Antibody recognition of a DsrE family protein

The site on this bacterial DsrE family protein poses a problem of mixed chemistry. Glutamates and a lysine lie beside aromatic rings and exposed backbone, so a binder must cover nonpolar surface while compensating polar groups for the water they lose. The binder here is an antibody Fv. All structures are predictions, and every effect on binding is estimated from them rather than measured.

Target sequence: MNKLVILWTDRDKVSAENMIFMYGLNSKLKGWWDEVTLIIWGASTELTANDETIQKSVKKMIDNGVHIKACKACAENLNAVEKLESIGVEVFYIGQTLTEYLKDKDVTVLTF

Starting Fv: VH: DVQLQESGPSLVKPSQTLSLTCSVTGDSSTFSYWSWIRKFPGNRLEYMGYVFLSDSTYYNPSLKSRISITRDTSKNQYYLDLNSVTTEDTATYYCANKGLKYWGQGTLVTVSA VL: DIVLTQSPATLSVTPGNSVSLSCRASQSILNALHWYQQKSHESPRLLIKAANKLLSGIPSRFSGSGSGTDFTLSINSVETEDFGMYFCQQEFDQPPTFGGGTKLEIK

Co-folded model of the target and the binder:
Amino acid sequence: MNKLVILWTDRDKVSAENMIFMYGLNSKLKGWWDEVTLIIWGASTELTANDETIQKSVKKMIDNGVHIKACKACAENLNAVEKLESIGVEVFYIGQTLTEYLKDKDVTVLTF
Amino acid sequence: DVQLQESGPSLVKPSQTLSLTCSVTGDSSTFSYWSWIRKFPGNRLEYMGYVFLSDSTYYNPSLKSRISITRDTSKNQYYLDLNSVTTEDTATYYCANKGLKYWGQGTLVTVSA
Amino acid sequence: DIVLTQSPATLSVTPGNSVSLSCRASQSILNALHWYQQKSHESPRLLIKAANKLLSGIPSRFSGSGSGTDFTLSINSVETEDFGMYFCQQEFDQPPTFGGGTKLEIK
């Protein structure tokens, strides 16, 4: 089972829309990966919580089978937990899960 | 103003599958997680798992090979299946929402020959 | 799994007095610790989330404190409706785990 995890940390909206979301969505739709997960952690949390265009893109990815998860500690610091969950982002203390992904030979992790 | 109610058998034989339903009434539009928790004799609580809004699931590793949590949004219901039960699975089973703020009343399930 | 140790197991108190209930985690859980009350024949009731955030509708005599590994639930001037079981629960690591409980009973 070939899994892609995209760890998305920066706030650059152009990169998000034109690389991260574009590749994450299309690589799932084209079947290049069995599973695609986007992890929102850091400045990307603030961008996602506050930008409606980004929120629509995230919902589109979820609707097309991309798993989108976020760090709860970060989201709490930014008062963003409820917003992220309302758009379909799974929010939890994700450090253990990220560590498992990084150690798993069947998982490829890309960091932005 | 949300109510959760568990339903299902109160007695299950060893090796069978325990199947429970949680029915949700009232305004659950803010619910994102649907969880199952059980309380053993002796007051020990165990978090069993959840299904999330995207149908992603989390299962307690102690139960991972035996547990399935699913939902039917058209019926506003979600389900627990626990396979291959033993007497050690005798417990009161609760359904609950995000953050474990809203709980059902609980249903006692006894596993006995 | 993260073990939560609650103490004392039983606490006897005369109504009107104040009490503190302890929950200790086997490793740091930051502030991801929640407190529940369960009375006989009832489902658990969430009192406090994230160590110190009192839920709407919970009497102000309840408060929570602590972070890291040591957490306290305090009840100022215990009332007769407060008797029952109290559980702590962590959500920092998977699986979420509960403490063994403290029974608050009338002295």

Numbering is sequential along each chain. Antibody residues are marked VH or VL, and residues without a chain label belong to the target. Each mutant is made from, and compared with, the best design so far, called the parent sequence.

1. VH S54R/VL A32R replaces a serine that grazes Ile62 and an alanine that rests on Tyr93. The pair is predicted to be severely damaging. No reliable pose emerges, so contacts cannot explain the loss, though one or both sites may lack room for arginine.

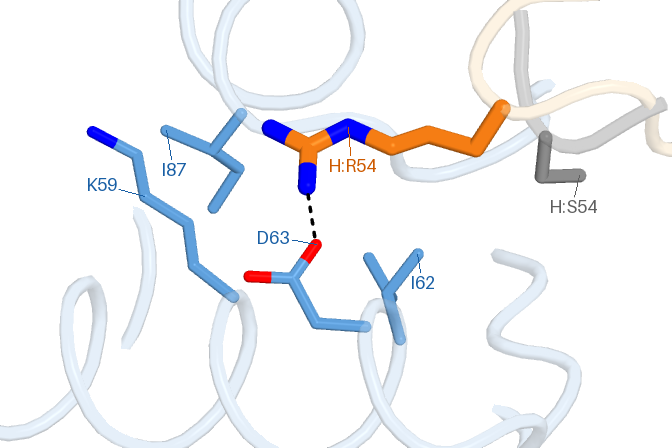
VH S54R is shown with the old side chain in gray, the new one in orange, and target Lys59, Ile62, Asp63 and Ile87 in blue. The close-ups each come from a single predicted structure, whose polar contacts are dashed; the text follows the consensus of the predictions, so the two can differ.

2. VH Y50Q/VL F92W alters a tyrosine that lies against Glu90 and hydrogen-bonds to it, and a phenylalanine that touches Tyr93. Predicted affinity is much lower. The complex cannot be modelled with confidence, and neither mutation can be singled out.

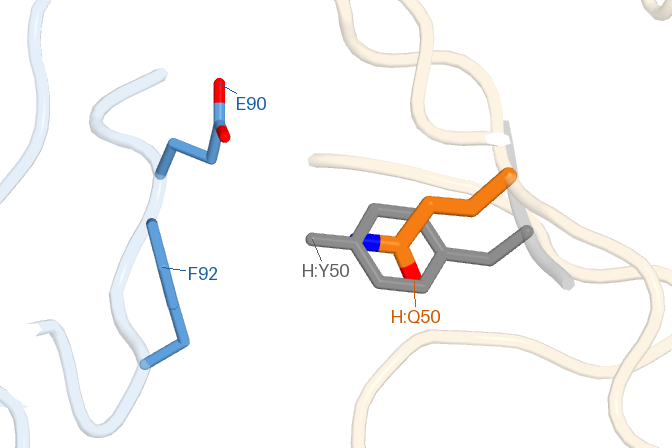
VH Y50Q is shown beside target Glu90 and Phe92.

3. VH S32R/S54T changes serines that only brush Glu85 and Ile62, respectively. The combination is predicted to be advantageous and becomes the parent sequence. VH Arg32 forms a salt bridge with Glu82 and lies along Glu85 and Ser86, while VH Thr54 meets Gly88. Charge pairing and fuller packing probably help, although the share of each mutation is unknown.

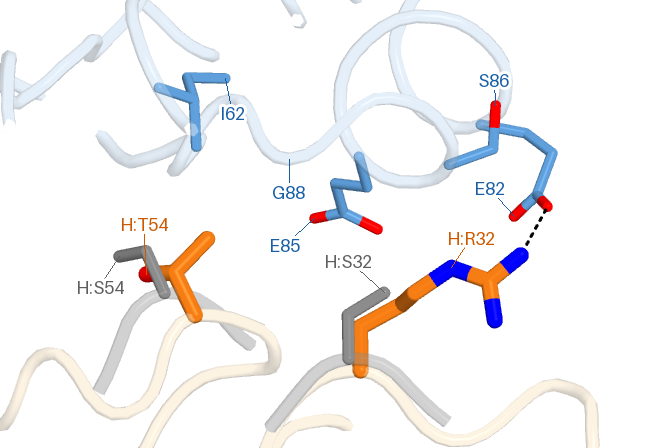
VH S32R/S54T is shown with target Ile62, Glu82, Glu85, Ser86 and Gly88.

4. VH R32N/F52M removes the arginine paired with Glu82 and a ring that covers Gly88, Val89 and Glu90. This mutant has far lower predicted affinity. VH Asn32 touches only Glu85 and VH Met52 only Glu90, and the hydrogen bonds from VH Tyr33 to Glu85 and VH Ser56 to Glu90 disappear. A new bond from VH Tyr33 to the Val89 backbone apparently cannot offset these losses.

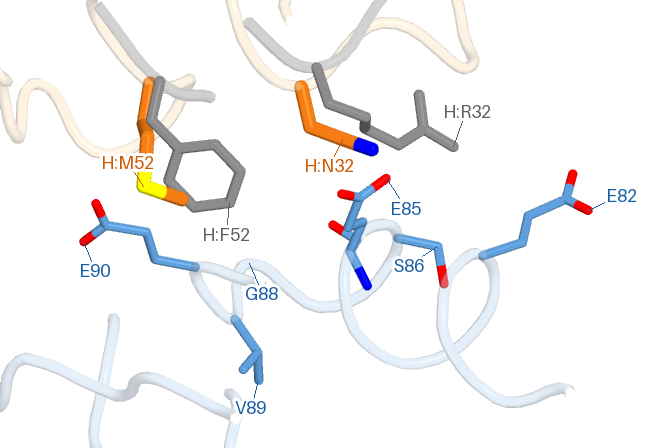
VH R32N/F52M appears with target Glu82, Glu85, Gly88, Val89 and Glu90.

5. VH L53K/VL E91P replaces a leucine at the fringe of Glu85 and Ser86, and a glutamate that pairs with Lys72 and contacts Tyr93. The change is predicted to be strongly damaging. VH Lys53 gains a hydrogen bond to the Ser86 backbone and reaches Gly88, but VL Pro91 forms no salt bridge and scarcely meets Tyr93. That loss, perhaps with proline's constraint on the loop, seems to dominate.

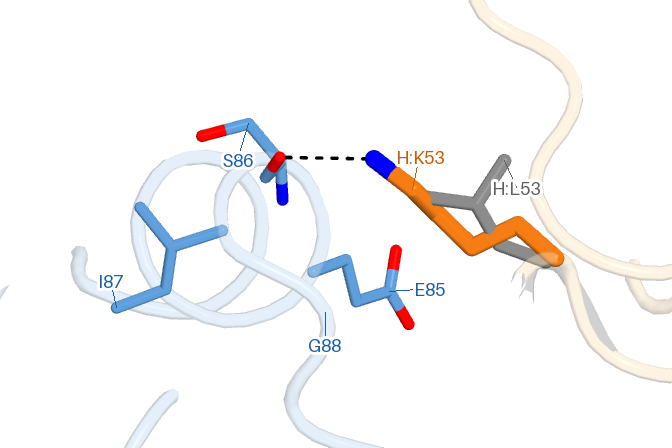
VH L53K is shown near target Glu85, Ser86, Ile87 and Gly88.

6. VL E91F/F92M changes the same partner of Lys72 and its aromatic neighbor, both in contact with Tyr93. Predicted affinity is lower. Both new side chains still meet Tyr93, but the salt bridge is gone and VH Tyr50 loses its packing against Glu90. Nonpolar contact appears to be a poor substitute for the charge pair.

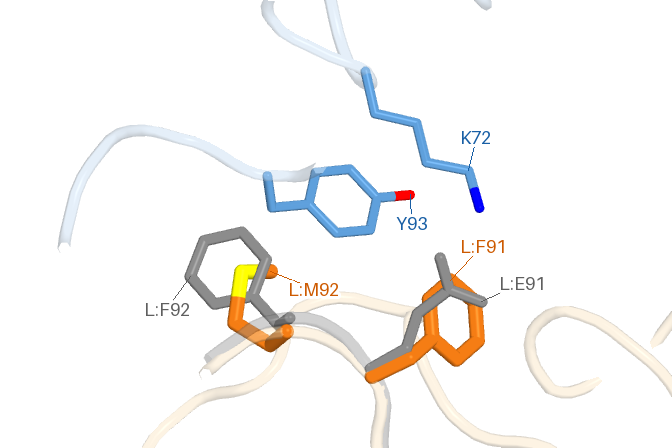
VL E91F/F92M is drawn with target Lys72 and Tyr93.

7. VL N31Y/F92Y replaces an asparagine that hardly reaches Tyr93 and the phenylalanine that leans on it. Predicted affinity is higher, and both mutations enter the parent sequence. VL Tyr31 contacts Tyr93 and Glu76 and hydrogen-bonds to the latter, VL Tyr92 stays against Tyr93, and VL Gln94 gains a hydrogen bond to Thr97. The longer reach of VL Tyr31 is a plausible cause, though it is not tested alone.

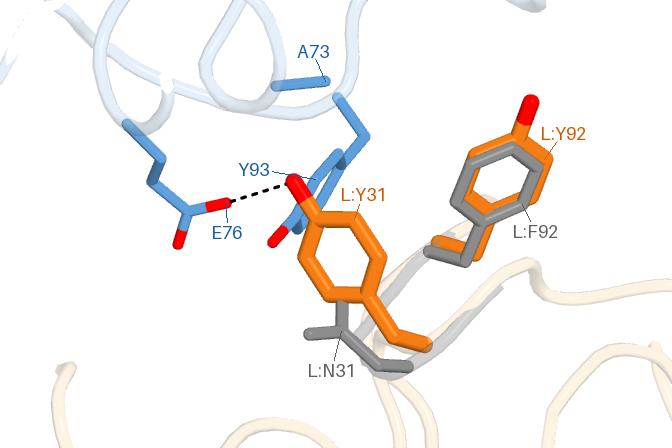
VL N31Y/F92Y is shown with target Ala73, Glu76 and Tyr93.

8. VH R32Y/F52R exchanges the arginine at Glu82 for a ring, and the ring over Gly88, Val89 and Glu90 for an arginine. The exchange is predicted to be highly damaging. The pose is too uncertain for contacts to be read, but a flexible, charged side chain may be ill suited to covering the surface around Gly88.

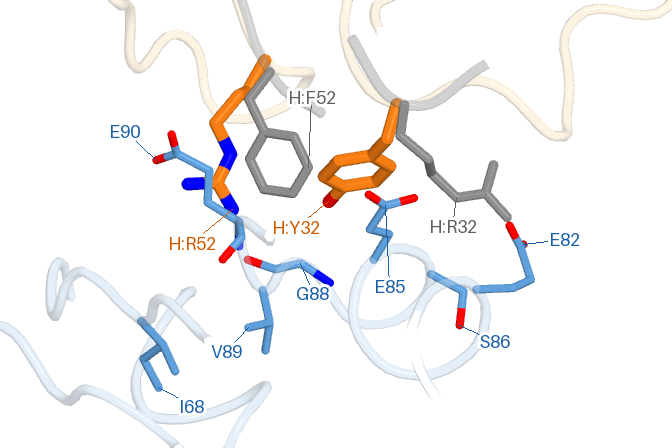
VH R32Y/F52R is laid onto the parent's pose, with target Glu82, Glu85, Gly88, Val89 and Glu90.

9. VH R32V/L53I again removes the partner of Glu82, along with a leucine that skims Glu85, Ser86 and Gly88. The pair is predicted to be tolerated, and the parent sequence stays as it is. VH Val32 touches Glu85, VH Ile53 remains peripheral, and hydrogen bonds to Glu85 and Thr97 lapse. The contacts do not explain why these losses cost so little, but the salt bridge appears dispensable.

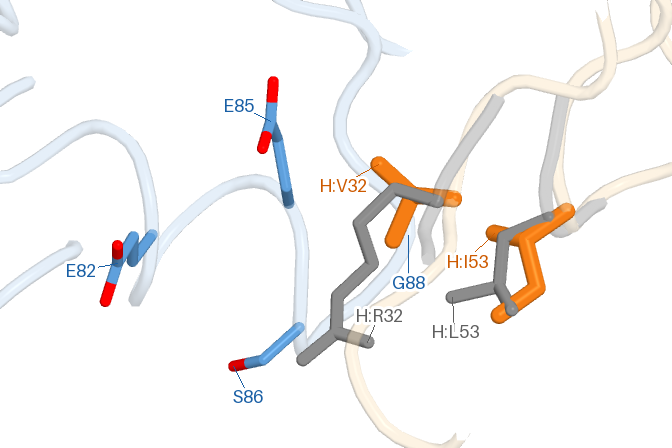
VH R32V/L53I appears beside target Glu82, Glu85, Ser86 and Gly88.

10. VH R32Y alone replaces the arginine that spans Glu82, Glu85 and Ser86. Predicted affinity is essentially unchanged, and arginine is retained. VH Tyr32 covers the same residues and hydrogen-bonds to Glu82, suggesting that a large neutral donor can stand in for the cation. The result also points to VH F52R as the main liability in mutant 8.

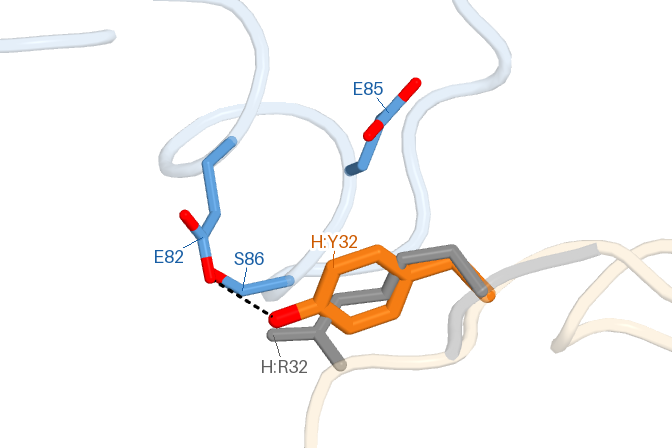
VH R32Y is shown with target Glu82, Glu85 and Ser86.

11. VH R32S returns the arginine on this acidic helix to the original serine. The reversion is predicted to be damaging. VH Ser32 keeps contact only with Glu85, and VL Gln94 loses its bond to Thr97. Because that bond also lapses in the tolerated mutants 9 and 10, the small size of serine is the likelier cause.

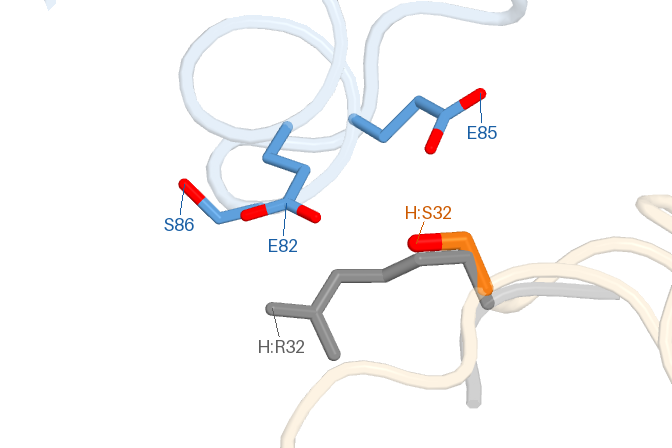
VH R32S is drawn beside target Glu82, Glu85 and Ser86.

12. VL L30G/Y31N removes a leucine in slight contact with Ala73 and the tyrosine that engages Glu76 and Tyr93. Much lower affinity is predicted. Neither new residue holds a lasting contact, and VL Tyr92 and VL Gln94 release Tyr93 and Thr97, respectively. Loss of the tyrosine probably matters, and glycine may also loosen the loop.

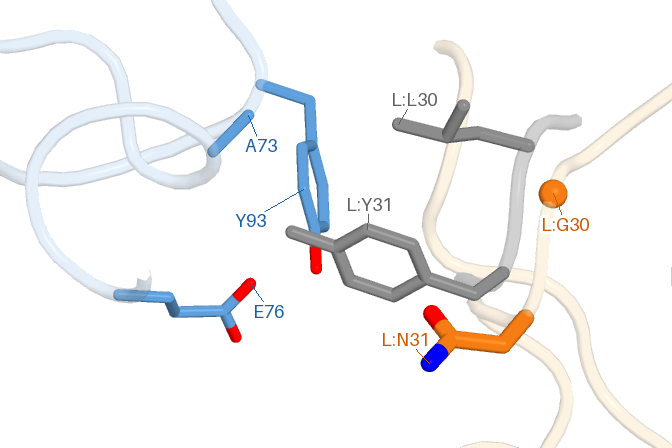
VL L30G/Y31N is shown with target Ala73, Glu76 and Tyr93.

13. VH R32G deletes the side chain that pairs with Glu82 and lies over Glu85 and Ser86. Predicted affinity is lower. VH Gly32 makes no persistent contact while the other contacts are preserved, supporting the inference that this position needs some bulk against the helix.

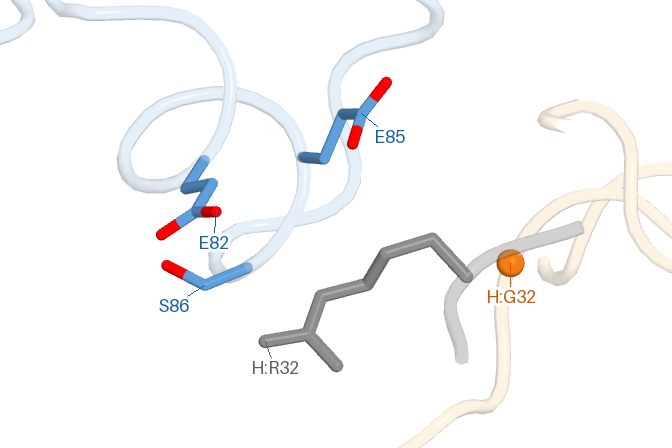
VH R32G appears with target Glu82, Glu85 and Ser86.

14. VH R32A/VL E91D shortens the salt-bridge partners of Glu82 and Lys72. Together the mutations are predicted to be severely damaging. VH Ala32 touches only Glu85, and hydrogen bonds to Glu85 and Thr97 are lost, yet VL Asp91 retains Lys72 and Tyr93, and VH Lys98 picks up Glu82. The contacts explain the size of the loss poorly; reduced bulk and a less favorable reach to Lys72 may both contribute.

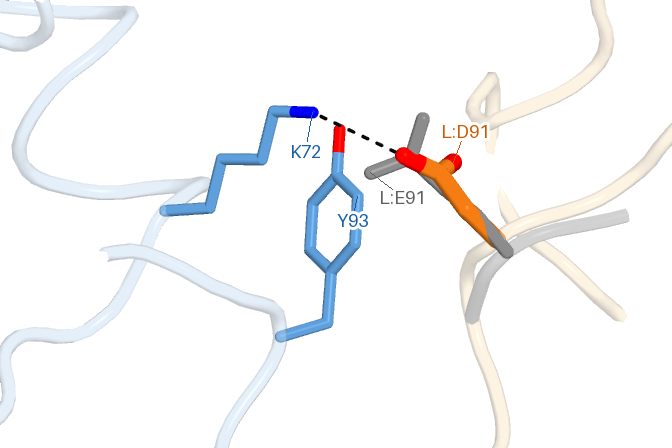
VL E91D is shown beside target Lys72 and Tyr93.

15. VH F52N/T54R replaces the ring across Gly88, Val89 and Glu90 and a threonine touching Ile62 and Gly88. The mutant's predicted affinity is far lower. VH Asn52 hydrogen-bonds to the Gly88 backbone, and VH Arg54 pairs with Asp63 while contacting Lys59, Ile87 and Gly88. However, hydrogen bonds from VH Ser56 to Glu90 and from VL Gln94 to Gln96 and Thr97 vanish. New polar contacts at the rim seem unable to repay these losses and that of the ring.

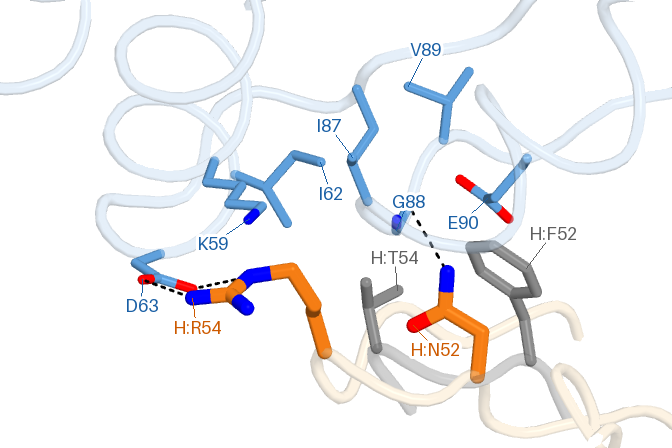
VH F52N/T54R is drawn with target Lys59, Ile62, Asp63 and Ile87 through Glu90.

16. VH L53M/VL Y31F changes the peripheral leucine near Gly88 and removes the hydroxyl from the tyrosine bonded to Glu76. This pair is predicted to be damaging. VH Met53 settles against Gly88, but VL Phe31 has no stable contact, and VL Asp93 and VL Gln94 let go of Gln96 and Thr97, respectively. The hydroxyl may be what holds the ring in place, although an effect of the methionine cannot be excluded.

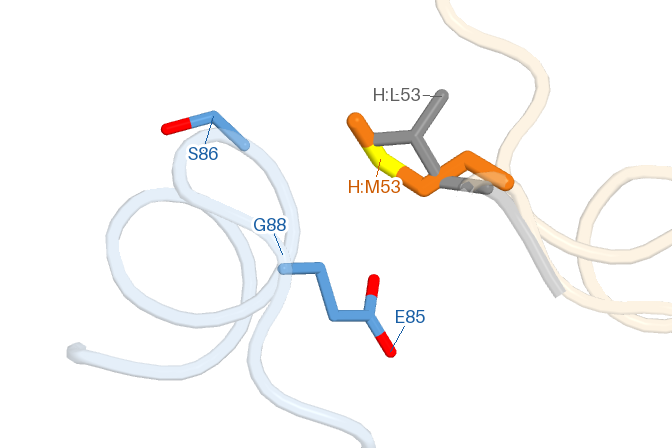
VH L53M is shown near target Glu85, Ser86 and Gly88.

17. VL Y92K/Q94F replaces the ring against Tyr93 and a glutamine that contacts target Phe92, hydrogen-bonds to Thr97 and makes a backbone hydrogen bond with Gln96. Predicted affinity is sharply lower. VL Lys92 only grazes Tyr93, and VL Phe94 finds no steady partner. The loop seems to lose its hold on the aromatic patch, and either mutation could be responsible.

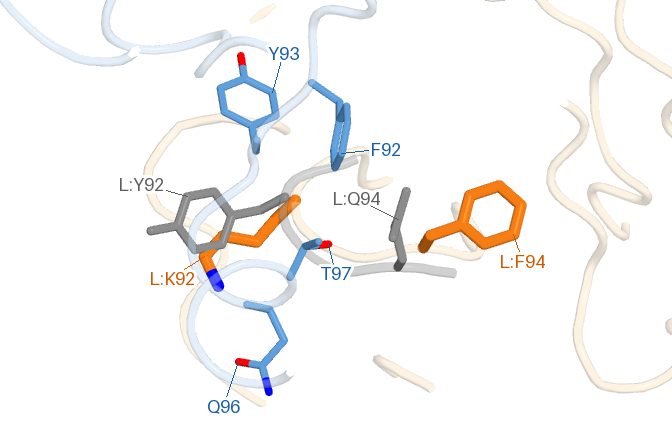
VL Y92K/Q94F appears with target Phe92, Tyr93, Gln96 and Thr97.

18. VL Q94R changes only the glutamine that engages target Phe92, Gln96 and Thr97. The mutation is predicted to be advantageous and is kept. VL Arg94 gives up Thr97 but preserves the contact with target Phe92 and the backbone bond with Gln96, and adds a salt bridge to Glu90. Its long side chain probably suits the site by lying against the ring while delivering a charge to the carboxylate.

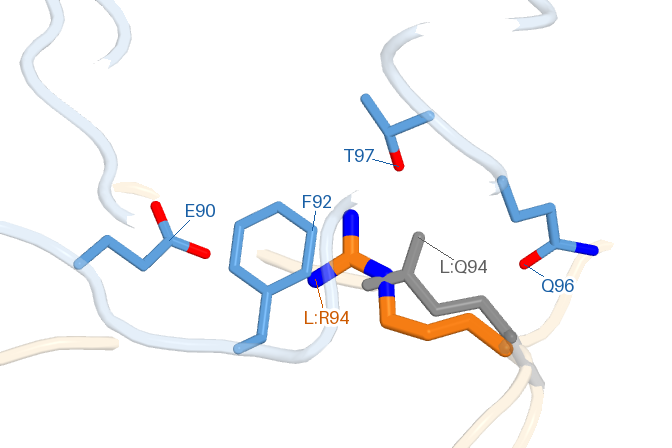
VL Q94R is shown with target Glu90, Phe92, Gln96 and Thr97.

The best design overall is mutant 18, which carries VH S32R/S54T and VL N31Y/F92Y/Q94R. Its interface is modelled with confidence, and its predicted affinity is far higher than that of the starting Fv.

Final Fv: VH: DVQLQESGPSLVKPSQTLSLTCSVTGDSSTFRYWSWIRKFPGNRLEYMGYVFLTDSTYYNPSLKSRISITRDTSKNQYYLDLNSVTTEDTATYYCANKGLKYWGQGTLVTVSA VL: DIVLTQSPATLSVTPGNSVSLSCRASQSILYALHWYQQKSHESPRLLIKAANKLLSGIPSRFSGSGSGTDFTLSINSVETEDFGMYFCQQEYDRPPTFGGGTKLEIK

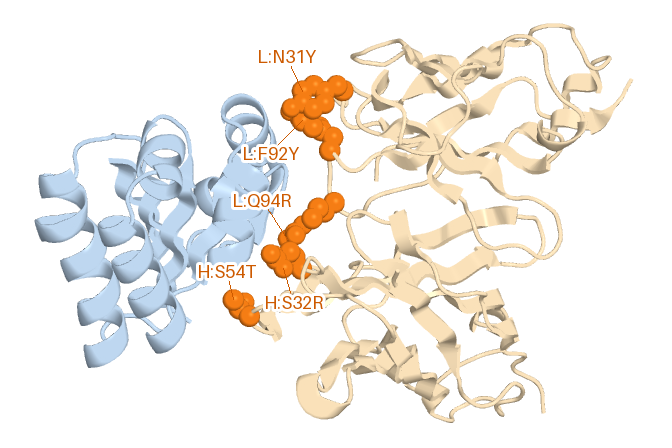
The whole final complex is shown with the target in pale blue, the binder in pale orange and the side chains that differ from the start as orange spheres.

On this target, the predictions favor aromatic cover combined with well-placed polar partners. From Gly88 to Val91, that means a ring at VH 52, hydroxyls at VH 50 and VH 56 facing Glu90, and an arginine at VL 94 reaching the same carboxylate. VH Tyr33 bonds to Glu85 and the Val91 backbone, although neither it nor VH Ser56 is varied. Against the Glu82 helix, VH 32 appears to need bulk more than charge: arginine and tyrosine serve about equally, as does valine alongside VH Ile53. Around Tyr93, the favored set is glutamate at VL 91 for Lys72, tyrosine at VL 31 for Glu76, and tyrosine at VL 92.

The predictions disfavor serine or glycine at VH 32. With less certainty, because the evidence comes from paired mutations, they also disfavor removing the rings at VH 50, VH 52 or VL 92, replacing VL Glu91, losing the hydroxyl of VL Tyr31, or placing arginine at VH 54 or VL 32. Although the site is acidic, added positive charge is favored only where it reaches a carboxylate and leaves the surrounding packing intact.